# Mutational analysis of a minibinder against an MmcQ/YjbR family protein

The target is an MmcQ/YjbR family DNA-binding protein from the Terrabacteria group.

Target sequence: MSDPATARRLAASLPEAEDQSEPESLAIRLRGKLFAWSYLERVDGTGPRVPQLDVLAVQCAHEEKEALISARPDAFFTTEHYRGYPAVLVRLAEIDDDELRTLLVAAWRMRATKTMARQYADELD

Starting binder sequence: NSSVMSKEQVEELFNLLVRLLRNRLKRMEAAGEDTVKSTRKVLKKFRWIGKLLIRIFRKQGVPAEDVEWFRENFDAVLEEIEEELD

All structures and effects described here are predictions rather than measurements, and real binding may differ.

## 1. Aspartate 66 to threonine

Mutating binder aspartate 66 to threonine is expected to reduce affinity. Neither side chain, in helix 3, contacts the target steadily, yet binder Lys45 loses target Ala61 and binder Ile56 loses target Ala71. The effect may be indirect, since β-branched threonine is poorly suited to helices.

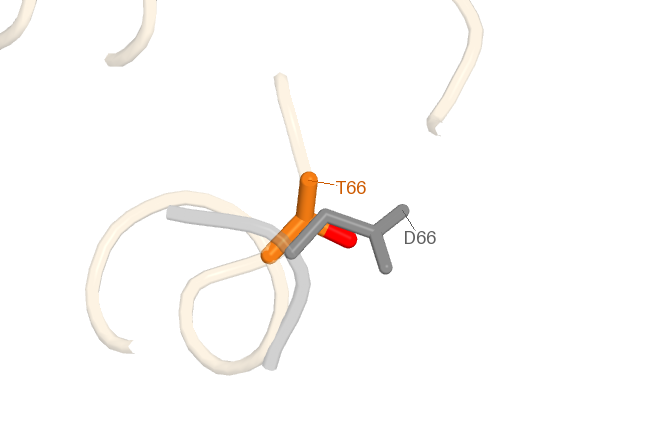
Binder Asp66 to threonine, with the old side chain gray, the new one orange, and no target residue (blue in other close-ups) near enough to draw. The close-ups each come from a single predicted structure, whose polar contacts are dashed; the text goes by what most predictions agree on, which may be fewer bonds.

## 2. Arginine 55 to tyrosine

Affinity is expected to fall when arginine 55, in binder helix 2, becomes tyrosine. Arginine hydrogen-bonds to target Thr102, whereas tyrosine lies against target Asp98 and Glu99 without that bond. This acidic patch probably suits a flexible, positive donor better than a ring. Binder Ile56 also loses target Ala71.

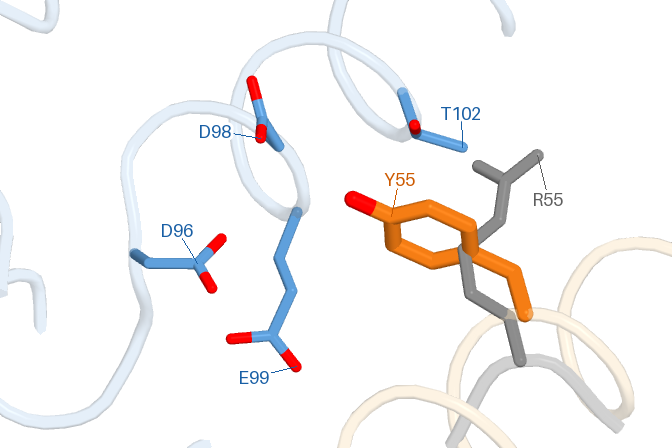
Binder Arg55 to tyrosine, with target Asp96, Asp98, Glu99 and Thr102.

## 3. Lysine 45 to methionine

Changing lysine 45 to methionine in binder helix 2 is expected to leave affinity about the same. Both long side chains touch target Ala61, suggesting that this contact needs no charge. Binder Trp48 exchanges target Ala106 for Arg109, and binder Leu52 gains target Thr102. The parent is retained.

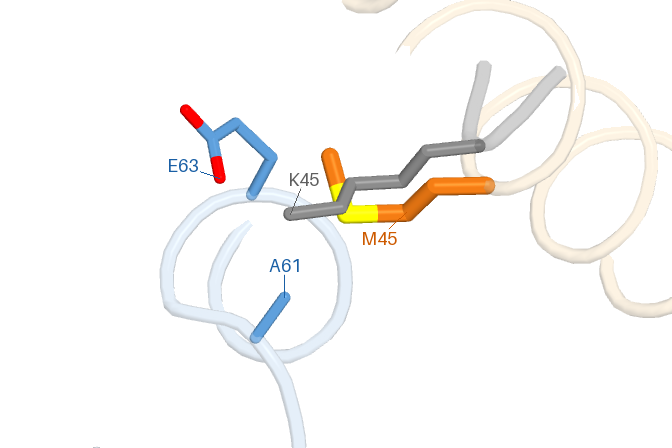
Binder Lys45 to methionine, with target Ala61 and Glu63.

## 4. Glutamate 72 to lysine

Replacing binder glutamate 72 with lysine is expected to enhance affinity, and this variant becomes the parent. Neither residue, in helix 3, has a steady target partner, so contacts do not explain the gain. Added positive charge might complement the largely acidic site from a distance.

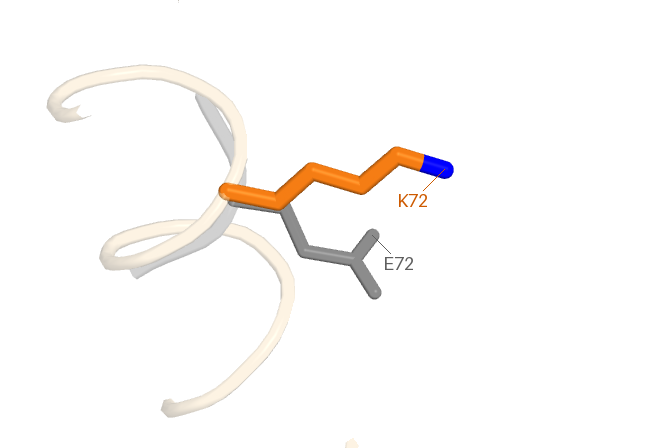
Binder Glu72 to lysine, with no target residue close enough to show.

## 5. Leucine 20 to isoleucine

The mutation of leucine 20 to isoleucine, in binder helix 1, is expected to reduce affinity sharply. Leucine rests against target Glu63 and Glu66, but the variant cannot be placed reliably on the target. Because the residues are isomers, shape is the likely cause: branching nearer the backbone may spoil the fit.

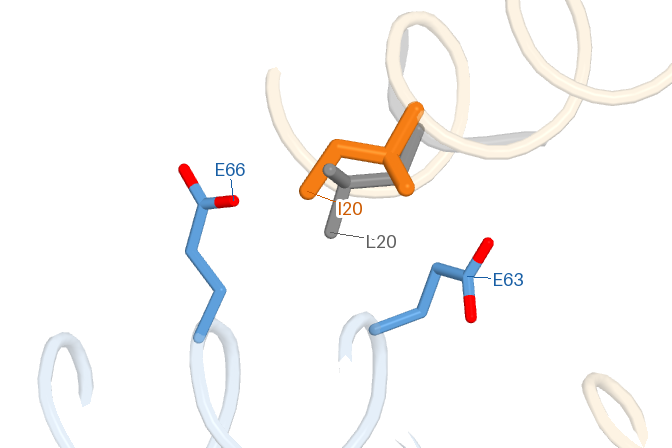
Binder Leu20 to isoleucine, overlaid on the parent's pose with target Glu63 and Glu66.

## 6. Leucine 13 to methionine

With leucine 13 of binder helix 1 changed to methionine, affinity is expected to decline. Methionine keeps leucine's contacts with target Ser70 and Ala71 and also reaches Ala67, but binder Ile56 loses target Ala71. The longer side chain may gain its contact at a neighbor's expense.

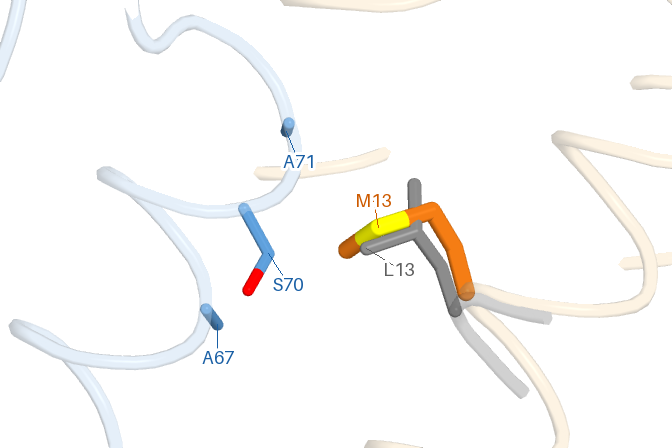
Binder Leu13 to methionine, with target Ala67, Ser70 and Ala71.

## 7. Phenylalanine 46 to isoleucine

Substituting binder phenylalanine 46 with isoleucine is expected to reduce affinity greatly. The parent's ring, in helix 2, lies against target Glu63, while the variant has no dependable binding mode. Hydrophobicity alone appears insufficient without the ring's size or flatness.

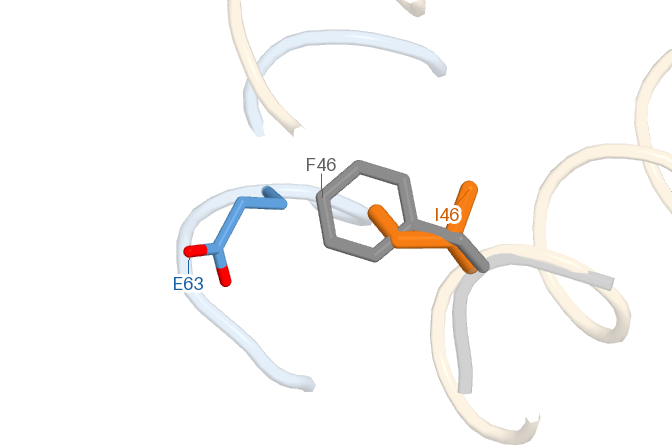
Binder Phe46 to isoleucine, superimposed on the parent's pose with target Glu63.

## 8. Tryptophan 48 to tyrosine

Changing tryptophan 48 to tyrosine in binder helix 2 is expected to enhance affinity. Tryptophan touches target Thr102 and Ala106. Tyrosine gives up Thr102, keeps Ala106, and both touches and hydrogen-bonds to target Glu64. Its hydroxyl suits a carboxylate partner, which plausibly outweighs the smaller ring surface. The mutation is carried forward.

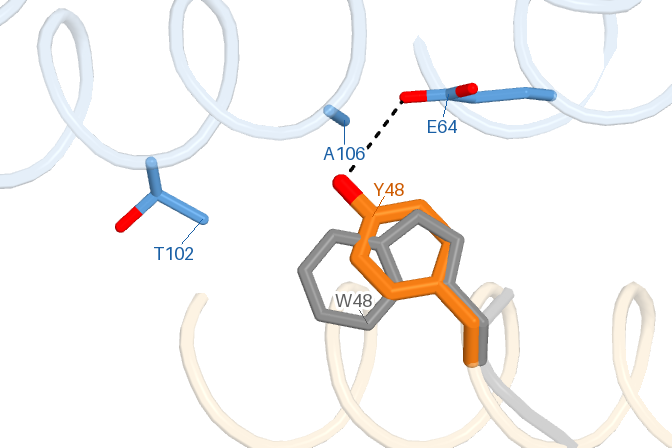
Binder Trp48 to tyrosine, with target Glu64, Thr102 and Ala106.

## 9. Leucine 53 to asparagine

A large reduction in affinity is expected when binder leucine 53 becomes asparagine. Leucine, in helix 2, covers target Ala67, whereas the variant's placement is uncertain. An alanine methyl group offers an amide no hydrogen bond, so burying asparagine here is probably costly.

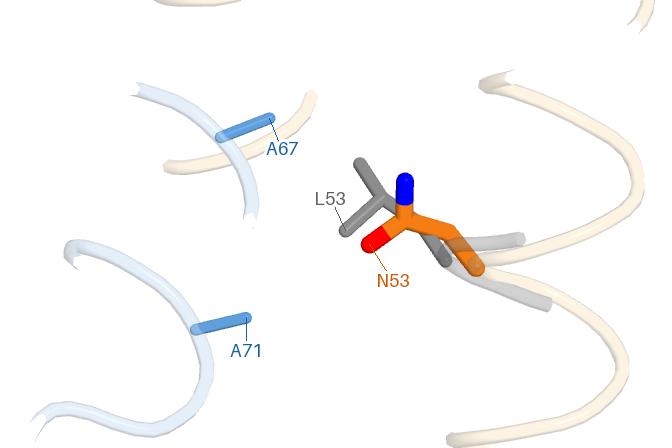
Binder Leu53 to asparagine, overlaid on the parent's pose with target Ala67 and Ala71.

## 10. Leucine 13 to glutamine

Mutating binder leucine 13 to glutamine is expected to reduce affinity. Glutamine still touches target Ser70 and Ala71 and adds hydrogen bonds to the side chain and backbone of Ser70, while binder Met5 gains target Ala71. These bonds may merely replace bonds to water. Together with methionine, this suggests a preference for leucine's compact, nonpolar shape.

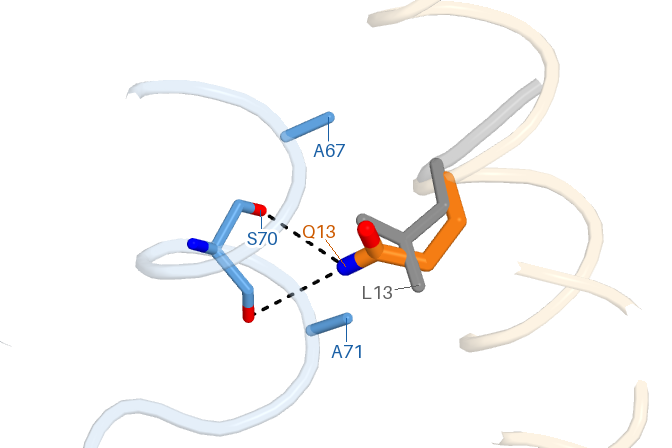
Binder Leu13 to glutamine, with target Ala67, Ser70 and Ala71.

## 11. Lysine 45 to leucine

Replacing binder lysine 45 with leucine is expected to enhance affinity, giving a new parent. The contact with target Ala61 persists, and binder Arg24 now also lies against target Glu63. Binder Arg55 loses its close packing with target Thr102 but keeps the hydrogen bond, and binder Gln60 leaves target Arg72. Since methionine made little difference in an earlier parent, leucine's branched shape may matter more than removal of the charge.

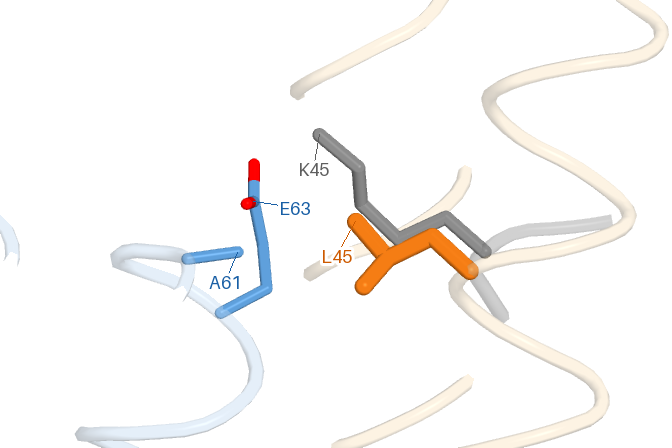
Binder Lys45 to leucine, with target Ala61 and Glu63.

## 12. Arginine 27 to leucine

Affinity is expected to drop steeply when arginine 27, in binder helix 1, becomes leucine. The salt bridge to target Glu63 disappears, and leucine finds no lasting partner. Binder Leu52 also loses target Leu103, although binder Gln60 regains target Arg72. Glu63 is flanked by nonpolar binder residues and probably depends on this countercharge.

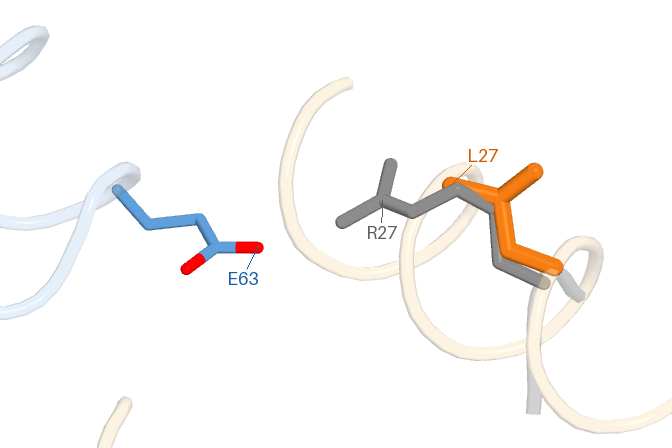
Binder Arg27 to leucine, with target Glu63.

## 13. Phenylalanine 46 to asparagine

The mutation of binder phenylalanine 46 to asparagine is expected to reduce affinity severely. In place of the ring's contact with target Glu63, no reliable complex emerges. Smaller residues, both polar and nonpolar, thus fare badly here, suggesting that the ring's bulk supports the interface or the binder's own fold.

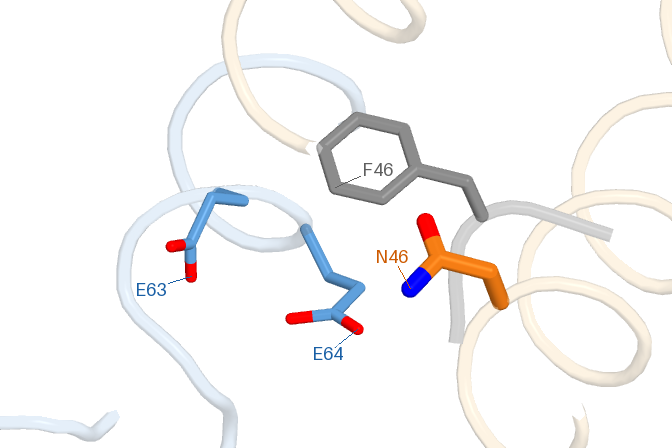
Binder Phe46 to asparagine, with target Glu63 and Glu64.

## 14. Leucine 16 to tyrosine

Changing leucine 16 to tyrosine in binder helix 1 is expected to reduce affinity substantially. Leucine only grazes target Glu66, Ala67 and Ser70, yet the variant has no well-defined position on the target. There may simply be no room for a rigid ring.

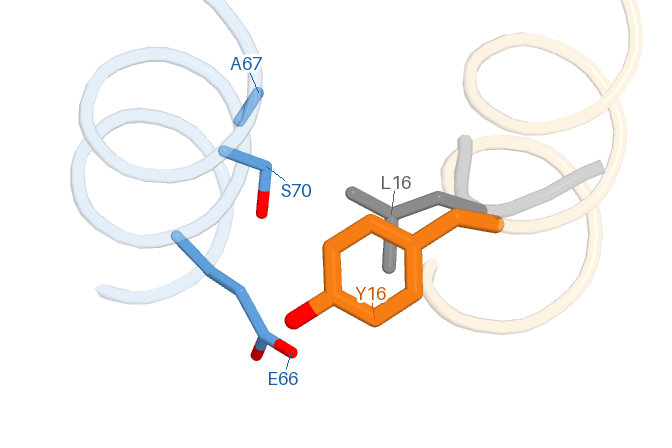
Binder Leu16 to tyrosine, superimposed on the parent's pose with target Glu66, Ala67 and Ser70.

## 15. Lysine 37 to glutamate

Mutating binder lysine 37 to glutamate is expected to cause a large reduction in affinity. Lysine, in helix 2, sits near target Lys114, so reversing its charge might seem helpful. However, the binder shifts and glutamate meets target Arg118. Binder Leu20 gains target Ala67 and binder Arg24 gains target Ala61 and Glu64, but Arg24 loses its salt bridge to target Glu63, and binder Leu13 leaves target Ser70 and Ala71. Attraction to the basic patch may pull the binder out of register.

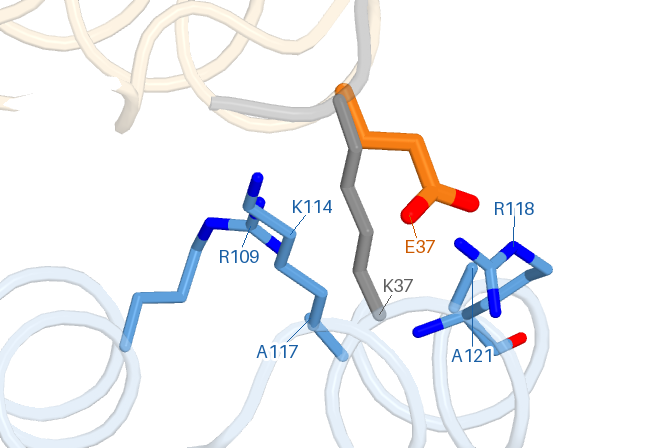
Binder Lys37 to glutamate, with the parent overlaid on the new pose beside target Arg109, Lys114, Ala117, Arg118 and Ala121.

## 16. Arginine 19 to histidine

Little change in affinity is expected when binder arginine 19 becomes histidine. Neither residue, in helix 1, engages the target consistently, which probably explains the tolerance. The parent is kept.

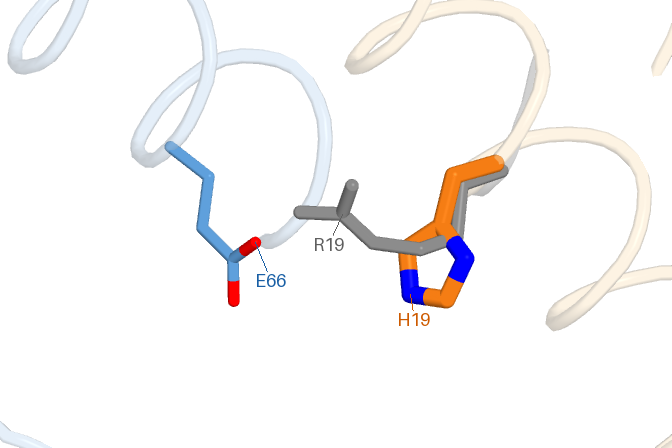
Binder Arg19 to histidine, with target Glu66.

## 17. Arginine 55 to aspartate

Replacing binder arginine 55 with aspartate is expected to reduce affinity dramatically. The parent hydrogen-bonds to target Thr102, whereas the variant cannot be positioned with confidence. Like tyrosine, aspartate removes the positive charge, but it also brings a negative one toward target Asp98 and Glu99, which may explain the larger penalty.

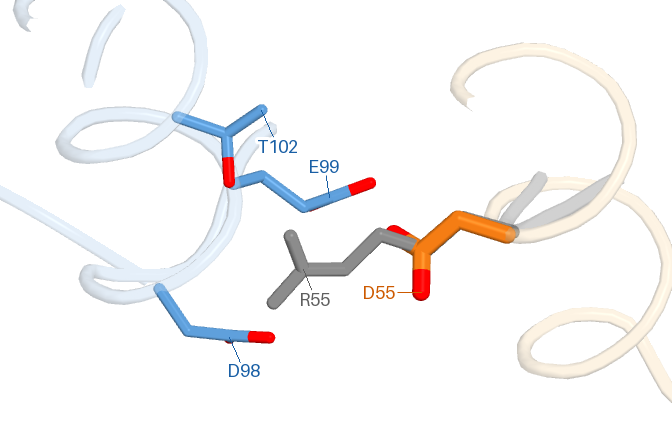
Binder Arg55 to aspartate, overlaid on the parent's pose with target Asp98, Glu99 and Thr102.

## The final design and what the target favors

The best design combines glutamate 72 to lysine, tryptophan 48 to tyrosine and lysine 45 to leucine. Its interface is confidently modelled, and its predicted affinity is far higher than that of the starting binder.

Final binder sequence: NSSVMSKEQVEELFNLLVRLLRNRLKRMEAAGEDTVKSTRKVLKLFRYIGKLLIRIFRKQGVPAEDVEWFRKNFDAVLEEIEEELD

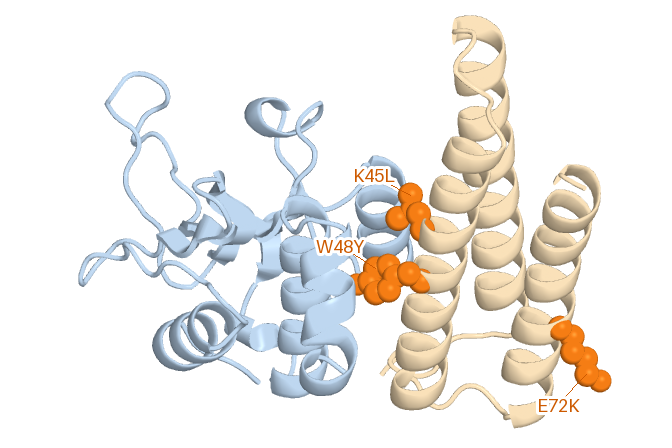
The final complex, with the target pale blue, the binder pale orange and the mutated side chains as orange spheres.

The predictions favor a binder whose first two helices combine closely fitted nonpolar residues with partners for the target's acidic groups. Target Glu63 is central: binder Arg24 and Arg27 form salt bridges to it, while Leu20, Phe46 and Ile49 surround it. Leucine is the preferred residue tested at binder positions 13, 45 and 53, against the small side chains of target Ala61, Ala67, Ser70 and Ala71. Binder Leu52 and Ile56, which were not varied, extend this packing to target Leu103, Ala71 and Arg72.

Polar contacts complete the interface. Binder position 48 favors tyrosine, which hydrogen-bonds to target Glu64, and position 55 favors arginine, which bonds to target Thr102. Binder Lys59 pairs with target Asp96, and lysine is preferred to glutamate at binder position 72 despite making no steady contact.

In the binder, the predictions argue against β-branching at 20 or 66, a bulky ring at 16, a smaller residue at 46, an amide at 13 or 53, loss of arginine at 27 or 55, and glutamate at 37. Added contacts are not favored in themselves, especially when they displace existing ones.